# Redesigning a nanobody against a ferredoxin subunit, mutation by mutation

The target is the non-heme iron oxygenase ferredoxin subunit from a *Candidatus Aenigmatarchaeota* archaeon.

Target sequence: MEVKIGKLSDFTEGKMQKVIVNGKDLLVVNIGGTIYSIDDLCTHEECSLADGFIRGEVVTCPCHLAQFNVKTGKKVANPATGVNIADESSFKVKVENNEVFVEV

Starting nanobody: QVQLVESGGGSVQAGGSLRLSCAASGNIVRPITMGWFRQGPGKEREGVASIRSSSGSAYYTDSVKGRFTISQDNAKNTIYLQMNSLKPEDTAMYFCAGLFTIRTSSGPPEKGFYWGRGTQVTVSS

In silico complex, binder last:
Amino acid sequence: MEVKIGKLSDFTEGKMQKVIVNGKDLLVVNIGGTIYSIDDLCTHEECSLADGFIRGEVVTCPCHLAQFNVKTGKKVANPATGVNIADESSFKVKVENNEVFVEV
Amino acid sequence: QVQLVESGGGSVQAGGSLRLSCAASGNIVRPITMGWFRQGPGKEREGVASIRSSSGSAYYTDSVKGRFTISQDNAKNTIYLQMNSLKPEDTAMYFCAGLFTIRTSSGPPEKGFYWGRGTQVTVSS
């Protein structure tokens, strides 16, 4: 199901935003003009990734410093606790007529 | 810009102790979360311990629980790792990492994440 989440201009390059779609928290980020989305809840202890830090395509969770690739959802680093965590789910994003849609 | 500098590494016999320090300097408003990671020979970097700066809540990987203690001195933007009952498998390069609220020249504070350069710990049997 495709859901409109805003206009392309709403998503500033290099900035993270949390968007709620059908009760699901999504992290949305603009990298190089392309919009990507993964689950916003860190797979470790459900901290919001949008409250963390992003550099390039890697987001760092603020709670225990787990890291994920925002293009793919793949884990880049387990948290500082050493717990082995799962990847984040990624979501397909489409831009049509400067409107941004996510498939959930 | 923030710089993290680790110190306190060295060589020790099994059963010994070491205390690591990581001092953060630069345009810091406050730490958010700081932690220790390590990378042993031929291994991937792994988390060891972390501390949430506001609450002081500490978390540890299972292999170091009861032996290592993370602590903080927020006035100095410094964390410590007291490592007791050291084992040869604790041999690794230990890296500090941290997420900070940082000052900007003309806008609201932002977040920044930084790694230290590491300090070597070698535990001989």

Every structure and effect below is computed: the effects reflect how a structure prediction model scores the interface, and no experiment has confirmed any of them. Residues are numbered sequentially along each chain.

## R52N

R52 sits in CDR2, the second of the nanobody's three binding loops. What happens if this long, positively charged side chain becomes a short, neutral asparagine?

Predicted binding is stronger, and R52N joins the running best. In the starting design, R52 rests against the target's C63; N52 makes no lasting contact with the target. The gain therefore doesn't come from a new contact at this position. One inference is that a bulky charge gained little beside a small, uncharged cysteine.

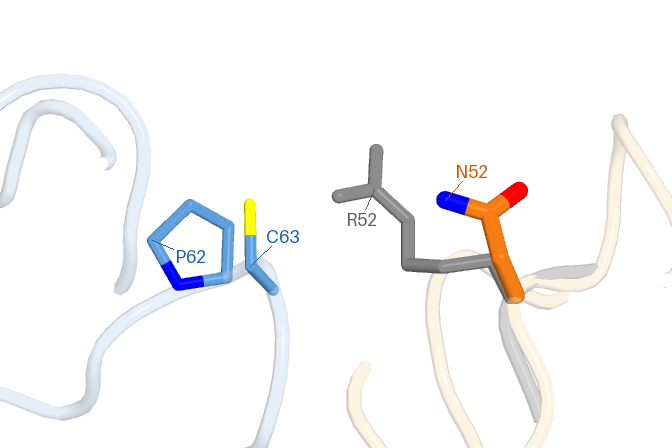
Close-up of R52N near the target's P62 and C63, with the old side chain in gray, the new one in orange and the target's residues in blue. Each close-up shows one of several predicted models, with close polar atoms joined by dashes; the discussion ignores those that don't recur across predictions.

## F113I

F113 is in CDR3, the third binding loop. Can isoleucine, also oily but not aromatic, stand in for it?

Predicted binding is far weaker, so the running best keeps F113. There, the phenylalanine lies against the target's F53, T60 and L65, while its backbone hydrogen-bonds to R55. With I113, the model can't settle on a placement for the nanobody, leaving no new contacts to compare. Perhaps the smaller, non-aromatic side chain fills this oily patch less well.

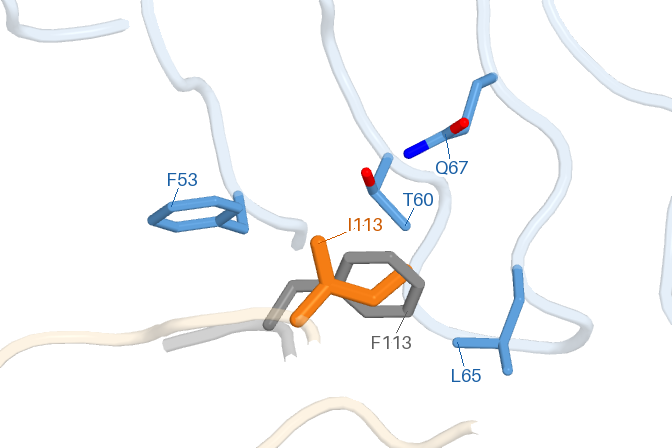
Close-up of F113I with the target's F53, T60, L65 and Q67.

## K111Y

K111, also in CDR3, carries a positive charge. Would tyrosine, which is neutral but can still hydrogen-bond, do its job?

It doesn't appear to: predicted binding is far weaker, and the mutation is dropped. In the running best, the K111 side chain hydrogen-bonds to the backbone of the target's D51 and lies against that residue. With Y111, the model finds no placement it trusts. A likely reason is the lost positive charge, which suits a negatively charged aspartate.

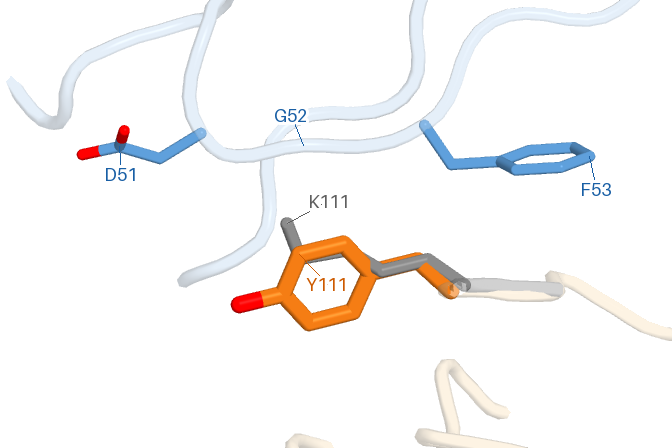
Close-up of K111Y with the target's D51, G52 and F53.

## S50W/L99Y/K111S/G112D

Here four mutations arrive together: S50W in CDR2, and L99Y, K111S and G112D in CDR3. Can the interface absorb them all?

Predicted binding is far weaker, and the running best stands. In it, S50 lightly touches the target's H64, A80 and T81, L99 sits against F53 and P62, K111 holds D51, and G112 grazes F53. The new design has no dependable placement. Losing the lysine's charge beside D51 may contribute, but the four effects can't be separated.

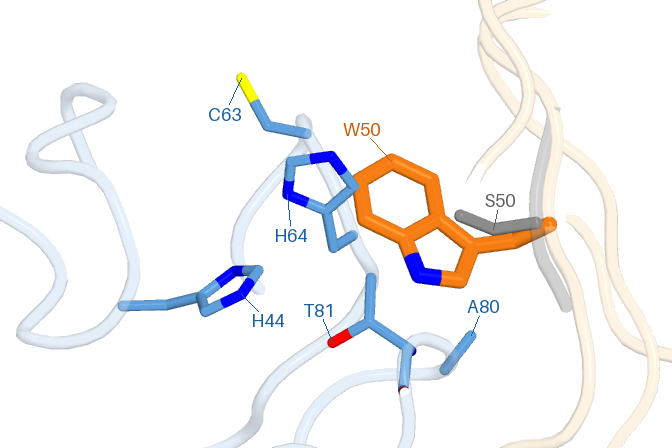
Close-up of S50W, laid onto the earlier design's pose, with the target's H44, C63, H64, A80 and T81.

## Y114D

Y114 is in CDR3 and has no lasting contact with the target in the running best. Does a small, negatively charged aspartate make better use of the position?

Predicted binding is far stronger, and Y114D is carried forward. D114 forms a salt bridge with the target's R55, and neighboring F113 gains contact with Q67. The natural inference is charge pairing: a negative side chain now meets a positive one where tyrosine found no partner.

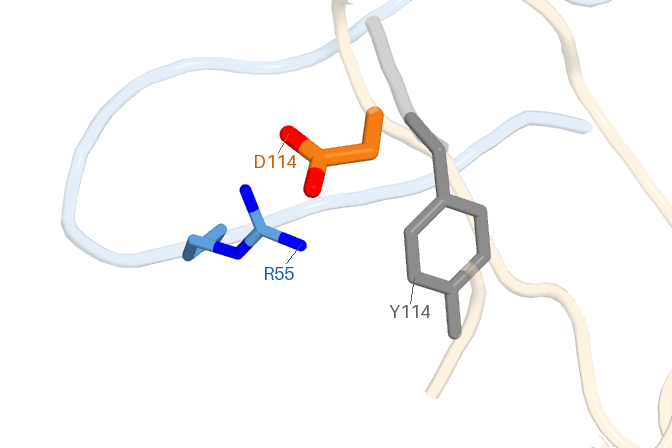
Close-up of Y114D with the target's R55.

## T33V/Y59H/G112I/D114E

This design changes T33V in CDR1, Y59H in CDR2, and G112I and D114E in CDR3. Do the four add up to anything?

Predicted binding is essentially unchanged, and the running best stays as it was. V33 keeps T33's contact with the target's L65 but loses the side chain's hydrogen bond to the backbone of P62. H59 keeps contact with T81 but not H64, while I112 gains contact with F53. E114 preserves the salt bridge with R55, as its matching charge would suggest. Small gains and losses may cancel, though the combination can't show which matter.

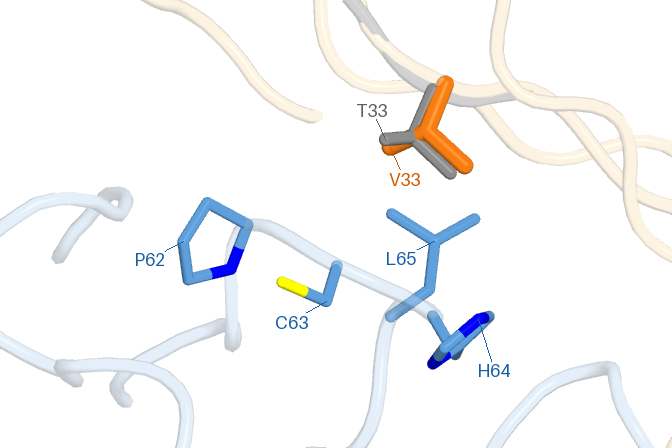
Close-up of T33V with the target's P62, C63, H64 and L65.

## M34L

M34, in CDR1, only grazes the target's L65. Does swapping one oily side chain for another matter here?

Hardly: predicted binding is level with the running best, which keeps M34. L34 makes the same light contact with L65, although F113 loses its contact with Q67. Methionine and leucine are similar in size and oiliness, which probably explains the small effect.

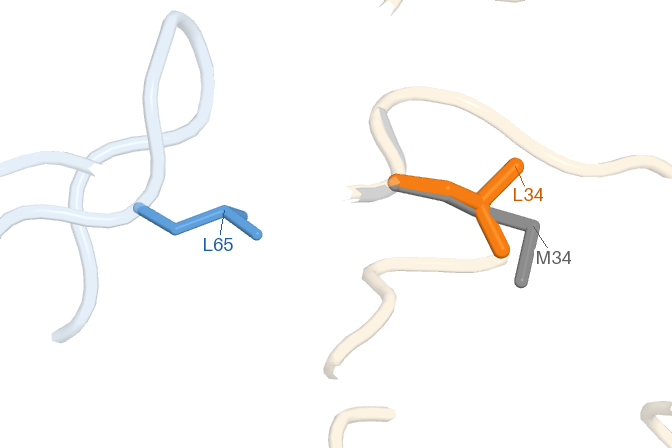
Close-up of M34L with the target's L65.

## Y59W

Y59 in CDR2 lies against the target's H64 and T81. Does a larger aromatic ring improve on it?

Predicted binding shows no real change, so Y59 stays. W59 touches the same two residues, and nearby S50 gains contact with A80. Because both side chains are large and aromatic, they may simply be interchangeable here.

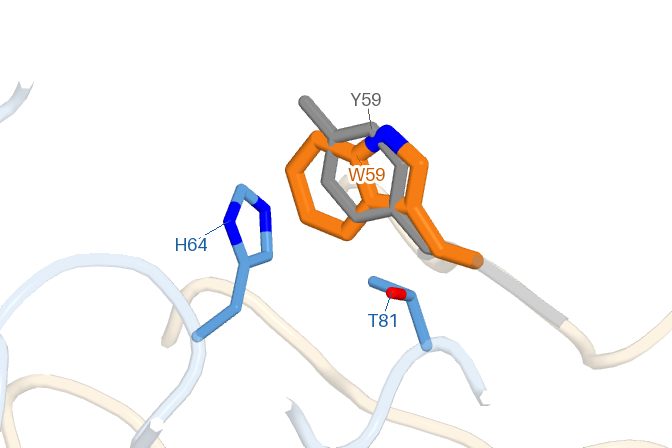
Close-up of Y59W with the target's H64 and T81.

## S50L/Y59N/A97F/L99F

Now S50L and Y59N change CDR2 while A97F and L99F change CDR3. Is there room for the bulkier side chains?

Predicted binding is far weaker, and none of the four is kept. In the running best, S50 and A97 are small residues making only light contacts, A97 with the target's L65. Y59 covers H64 and T81, and L99 meets F53 and P62. The model has no reliable placement for the new design. Added bulk at 50 and 97 may be hard to fit, but no mutation is tested alone.

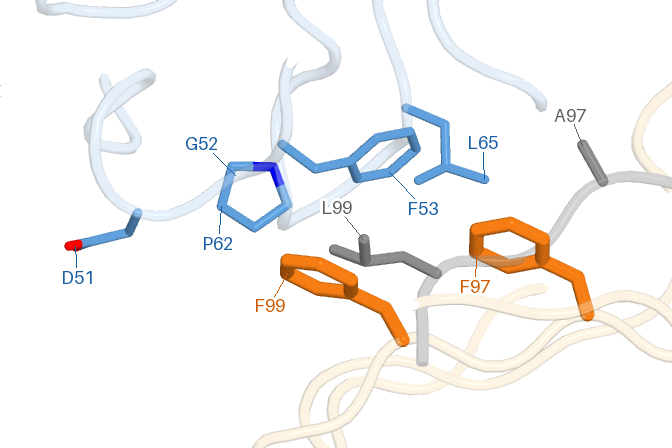
Close-up of L99F and A97F with the target's D51, G52, F53, P62 and L65.

## T33L/G98L/E110W/G112M

T33L alters CDR1, while G98L, E110W and G112M alter CDR3. Does a broad increase in oily surface help?

Predicted binding is far weaker, and the running best is unchanged. There, T33 hydrogen-bonds to the backbone of the target's P62 and touches L65. G98 brushes L65, E110 brushes K15, and G112 brushes F53. All of this becomes unreadable, as the model can't place the new design with confidence. Extra bulk is a plausible cause, though the contacts don't say at which position.

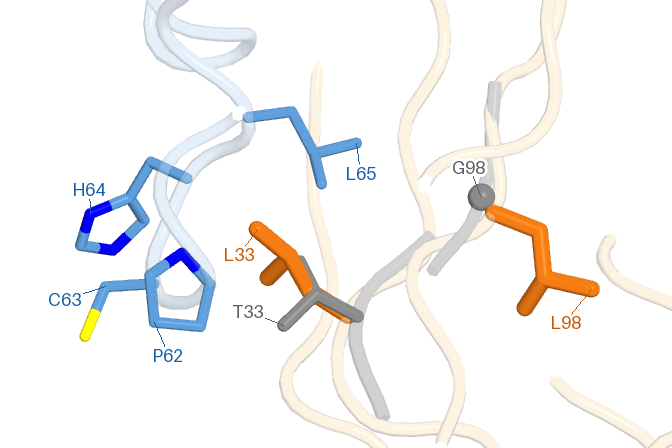
Close-up of T33L and G98L, laid onto the earlier design's pose, with the target's P62, C63, H64 and L65.

## M34I/S50F/K111W/F113D

This set pairs M34I in CDR1 and S50F in CDR2 with K111W and F113D in CDR3. Can the interface tolerate such different chemistry?

Predicted binding is far weaker, and all four are set aside. The running best has K111 against the target's D51 and G52, and F113 against F53, T60, L65 and Q67. M34 and S50 contribute only light touches. No trustworthy placement emerges for the new design. F113D puts a charge where an oily ring sat, a plausible problem, but its share can't be isolated.

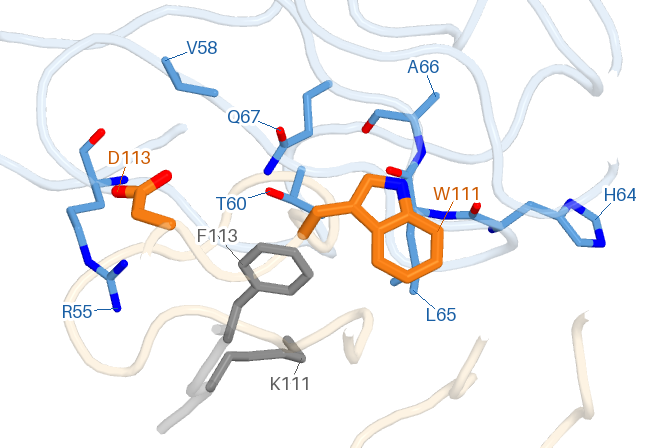
Close-up of F113D and K111W, laid onto the earlier design's pose, with the target's R55, V58, T60, H64, L65, A66 and Q67.

## K111D

What if K111's charge is reversed, with nothing else altered?

Predicted binding is far weaker, and K111 remains. The lysine's hydrogen bond to the backbone of the target's D51 disappears, leaving D111 with only slight contact with D51, G52 and F53. The salt bridge between D114 and R55 is lost as well. Two negative charges, D111 and the target's D51, would be expected to repel each other.

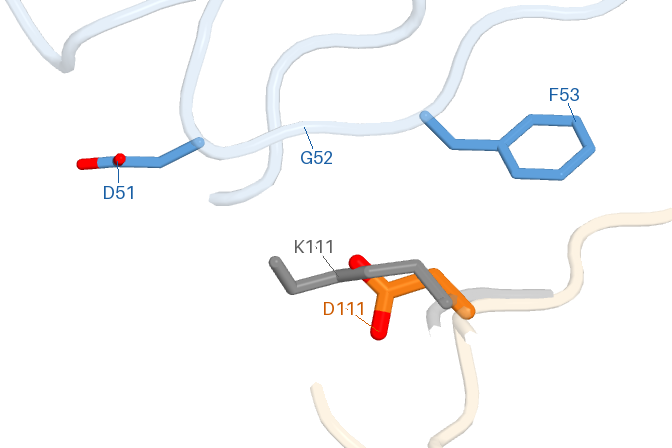
Close-up of K111D with the target's D51, G52 and F53.

## S50A/Y59T/A97P/F113G

S50A and Y59T trim CDR2, while A97P and F113G reshape CDR3. Can the design afford to give up both a tyrosine and a phenylalanine?

As a set, yes: predicted binding is stronger, and all four mutations enter the running best. The nanobody shifts on the target. A50 now touches L65, and T59 keeps contact with H64 and T81 while its side chain hydrogen-bonds to the backbone of A80. P97 and G113 make only light contacts, so most of F113's former contacts are gone. In the framework, F37 leaves L65, P79 and A80 for Q67, while R45 hydrogen-bonds to Q67 and reaches V76. These new contacts may repay the losses, but no single mutation can take the credit.

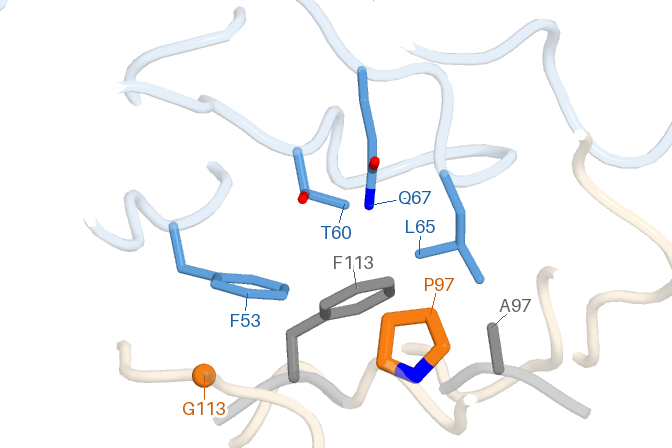
Close-up of F113G and A97P with the target's F53, T60, L65 and Q67.

## T59Y/P109D/G113F/D114Y

T59Y in CDR2 joins P109D, G113F and D114Y in CDR3. Three of these restore residues from the starting design. Do the old contacts return, and do they help?

They partly return, yet predicted binding is far weaker, and the running best holds. F113 regains F53, T60, L65 and its backbone hydrogen bond to the target's R55. Y59 still touches H64 and T81 but lacks T59's hydrogen bond. D109, like P109, has no lasting contact. The nanobody shifts again: F37 returns to P79 and A80, V48 pairs with A80 through the backbone, and R45 loses Q67 and V76. Y114 only grazes R55, and its missing negative charge is a likely part of the cost.

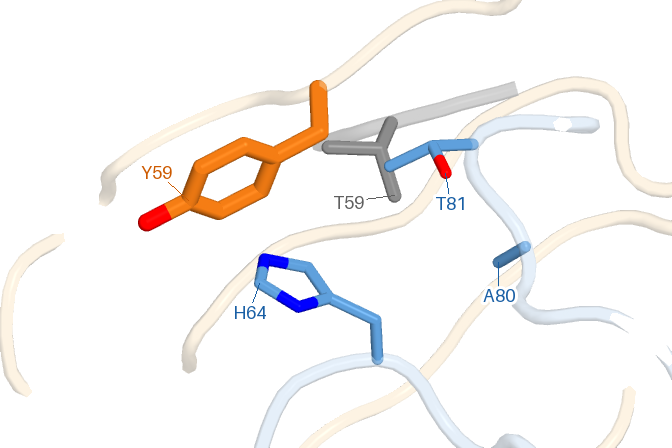
Close-up of T59Y with the target's H64, A80 and T81.

## T33V/A50R/G98I/K111L

T33V in CDR1 and A50R in CDR2 are combined with G98I and K111L in CDR3. Does the interface accept a charge at 50 and the loss of one at 111?

Predicted binding is far weaker, and the running best is kept. In it, T33 bonds to the backbone of the target's P62, A50 touches L65, G98 grazes F53, and K111 forms a salt bridge with D51. The new design yields no confident placement. Leucine can't form that salt bridge, which may matter, though the other three changes cloud the picture.

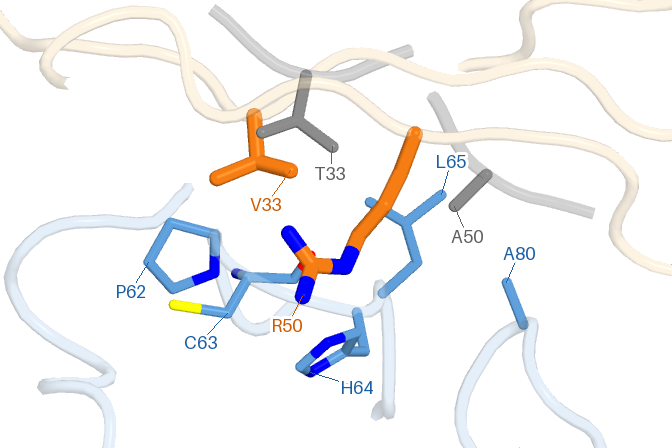
Close-up of A50R and T33V with the target's P62, C63, H64, L65 and A80.

## G35L/T59S/L99V/D114I

G35L in CDR1, T59S in CDR2, and L99V and D114I in CDR3 change together. Can an oily residue replace the acid at 114 in this company?

Predicted binding is far weaker, and the running best survives intact. There, G35 brushes the target's L65, T59 holds H64, T81 and the backbone of A80, L99 touches G52, F53 and P62, and D114 pairs with R55. The model can't place the new design reliably. Uncharged isoleucine can't keep the salt bridge, a probable but unisolated factor.

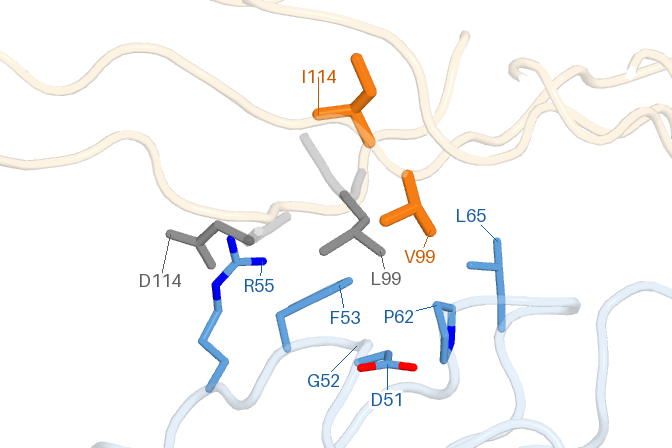
Close-up of L99V and D114I with the target's D51, G52, F53, R55, P62 and L65.

## The final design

The overall best is the starting nanobody with S50A/R52N/Y59T/A97P/F113G/Y114D, and its predicted binding is far stronger than the start's.

Final nanobody: QVQLVESGGGSVQAGGSLRLSCAASGNIVRPITMGWFRQGPGKEREGVAAINSSSGSATYTDSVKGRFTISQDNAKNTIYLQMNSLKPEDTAMYFCPGLFTIRTSSGPPEKGGDWGRGTQVTVSS

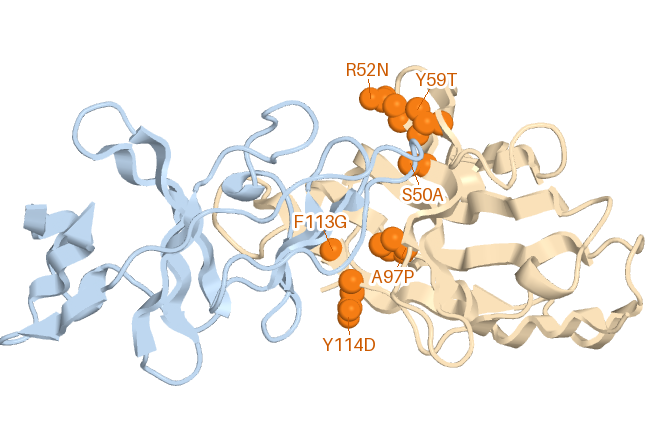
The whole final complex, with the target in pale blue, the binder in pale orange and the side chains that differ from the start shown as orange spheres.

## What this target wants from a binder

The clearest lesson is charge matching. The predictions favor a lysine at binder position 111, facing the target's D51: tyrosine and aspartate each fail there alone, and every group that replaces the lysine also fails. At 114 they favor an acid facing R55. Aspartate brings a large gain by itself, and glutamate keeps the salt bridge in a group that breaks even.

Around these charges, the final design relies on closer, mostly uncharged contacts. T33 reaches P62 and L65, L99 covers G52, F53 and P62, and framework W115 lies against F53, R55, V58 and Q67. Leucine at 99 is never beaten, but its replacements were only tried in groups.

Position 59 is more forgiving. Tyrosine and tryptophan perform alike, and threonine belongs to a successful group. At 50, small residues look safest: alanine is in the final design, while tryptophan, leucine, phenylalanine and arginine all appear in failed groups. At 52, neutral asparagine is favored over arginine.

Position 113 warns against judging a residue out of context. Isoleucine alone is far worse than phenylalanine, yet glycine succeeds alongside three other mutations and a shifted pose.

For a next design, the predictions favor keeping K111 and an acid at 114, and avoiding a negative charge near D51. They also suggest caution with bulk at 50, 97 and 98, though no mutation that adds bulk there was tested alone.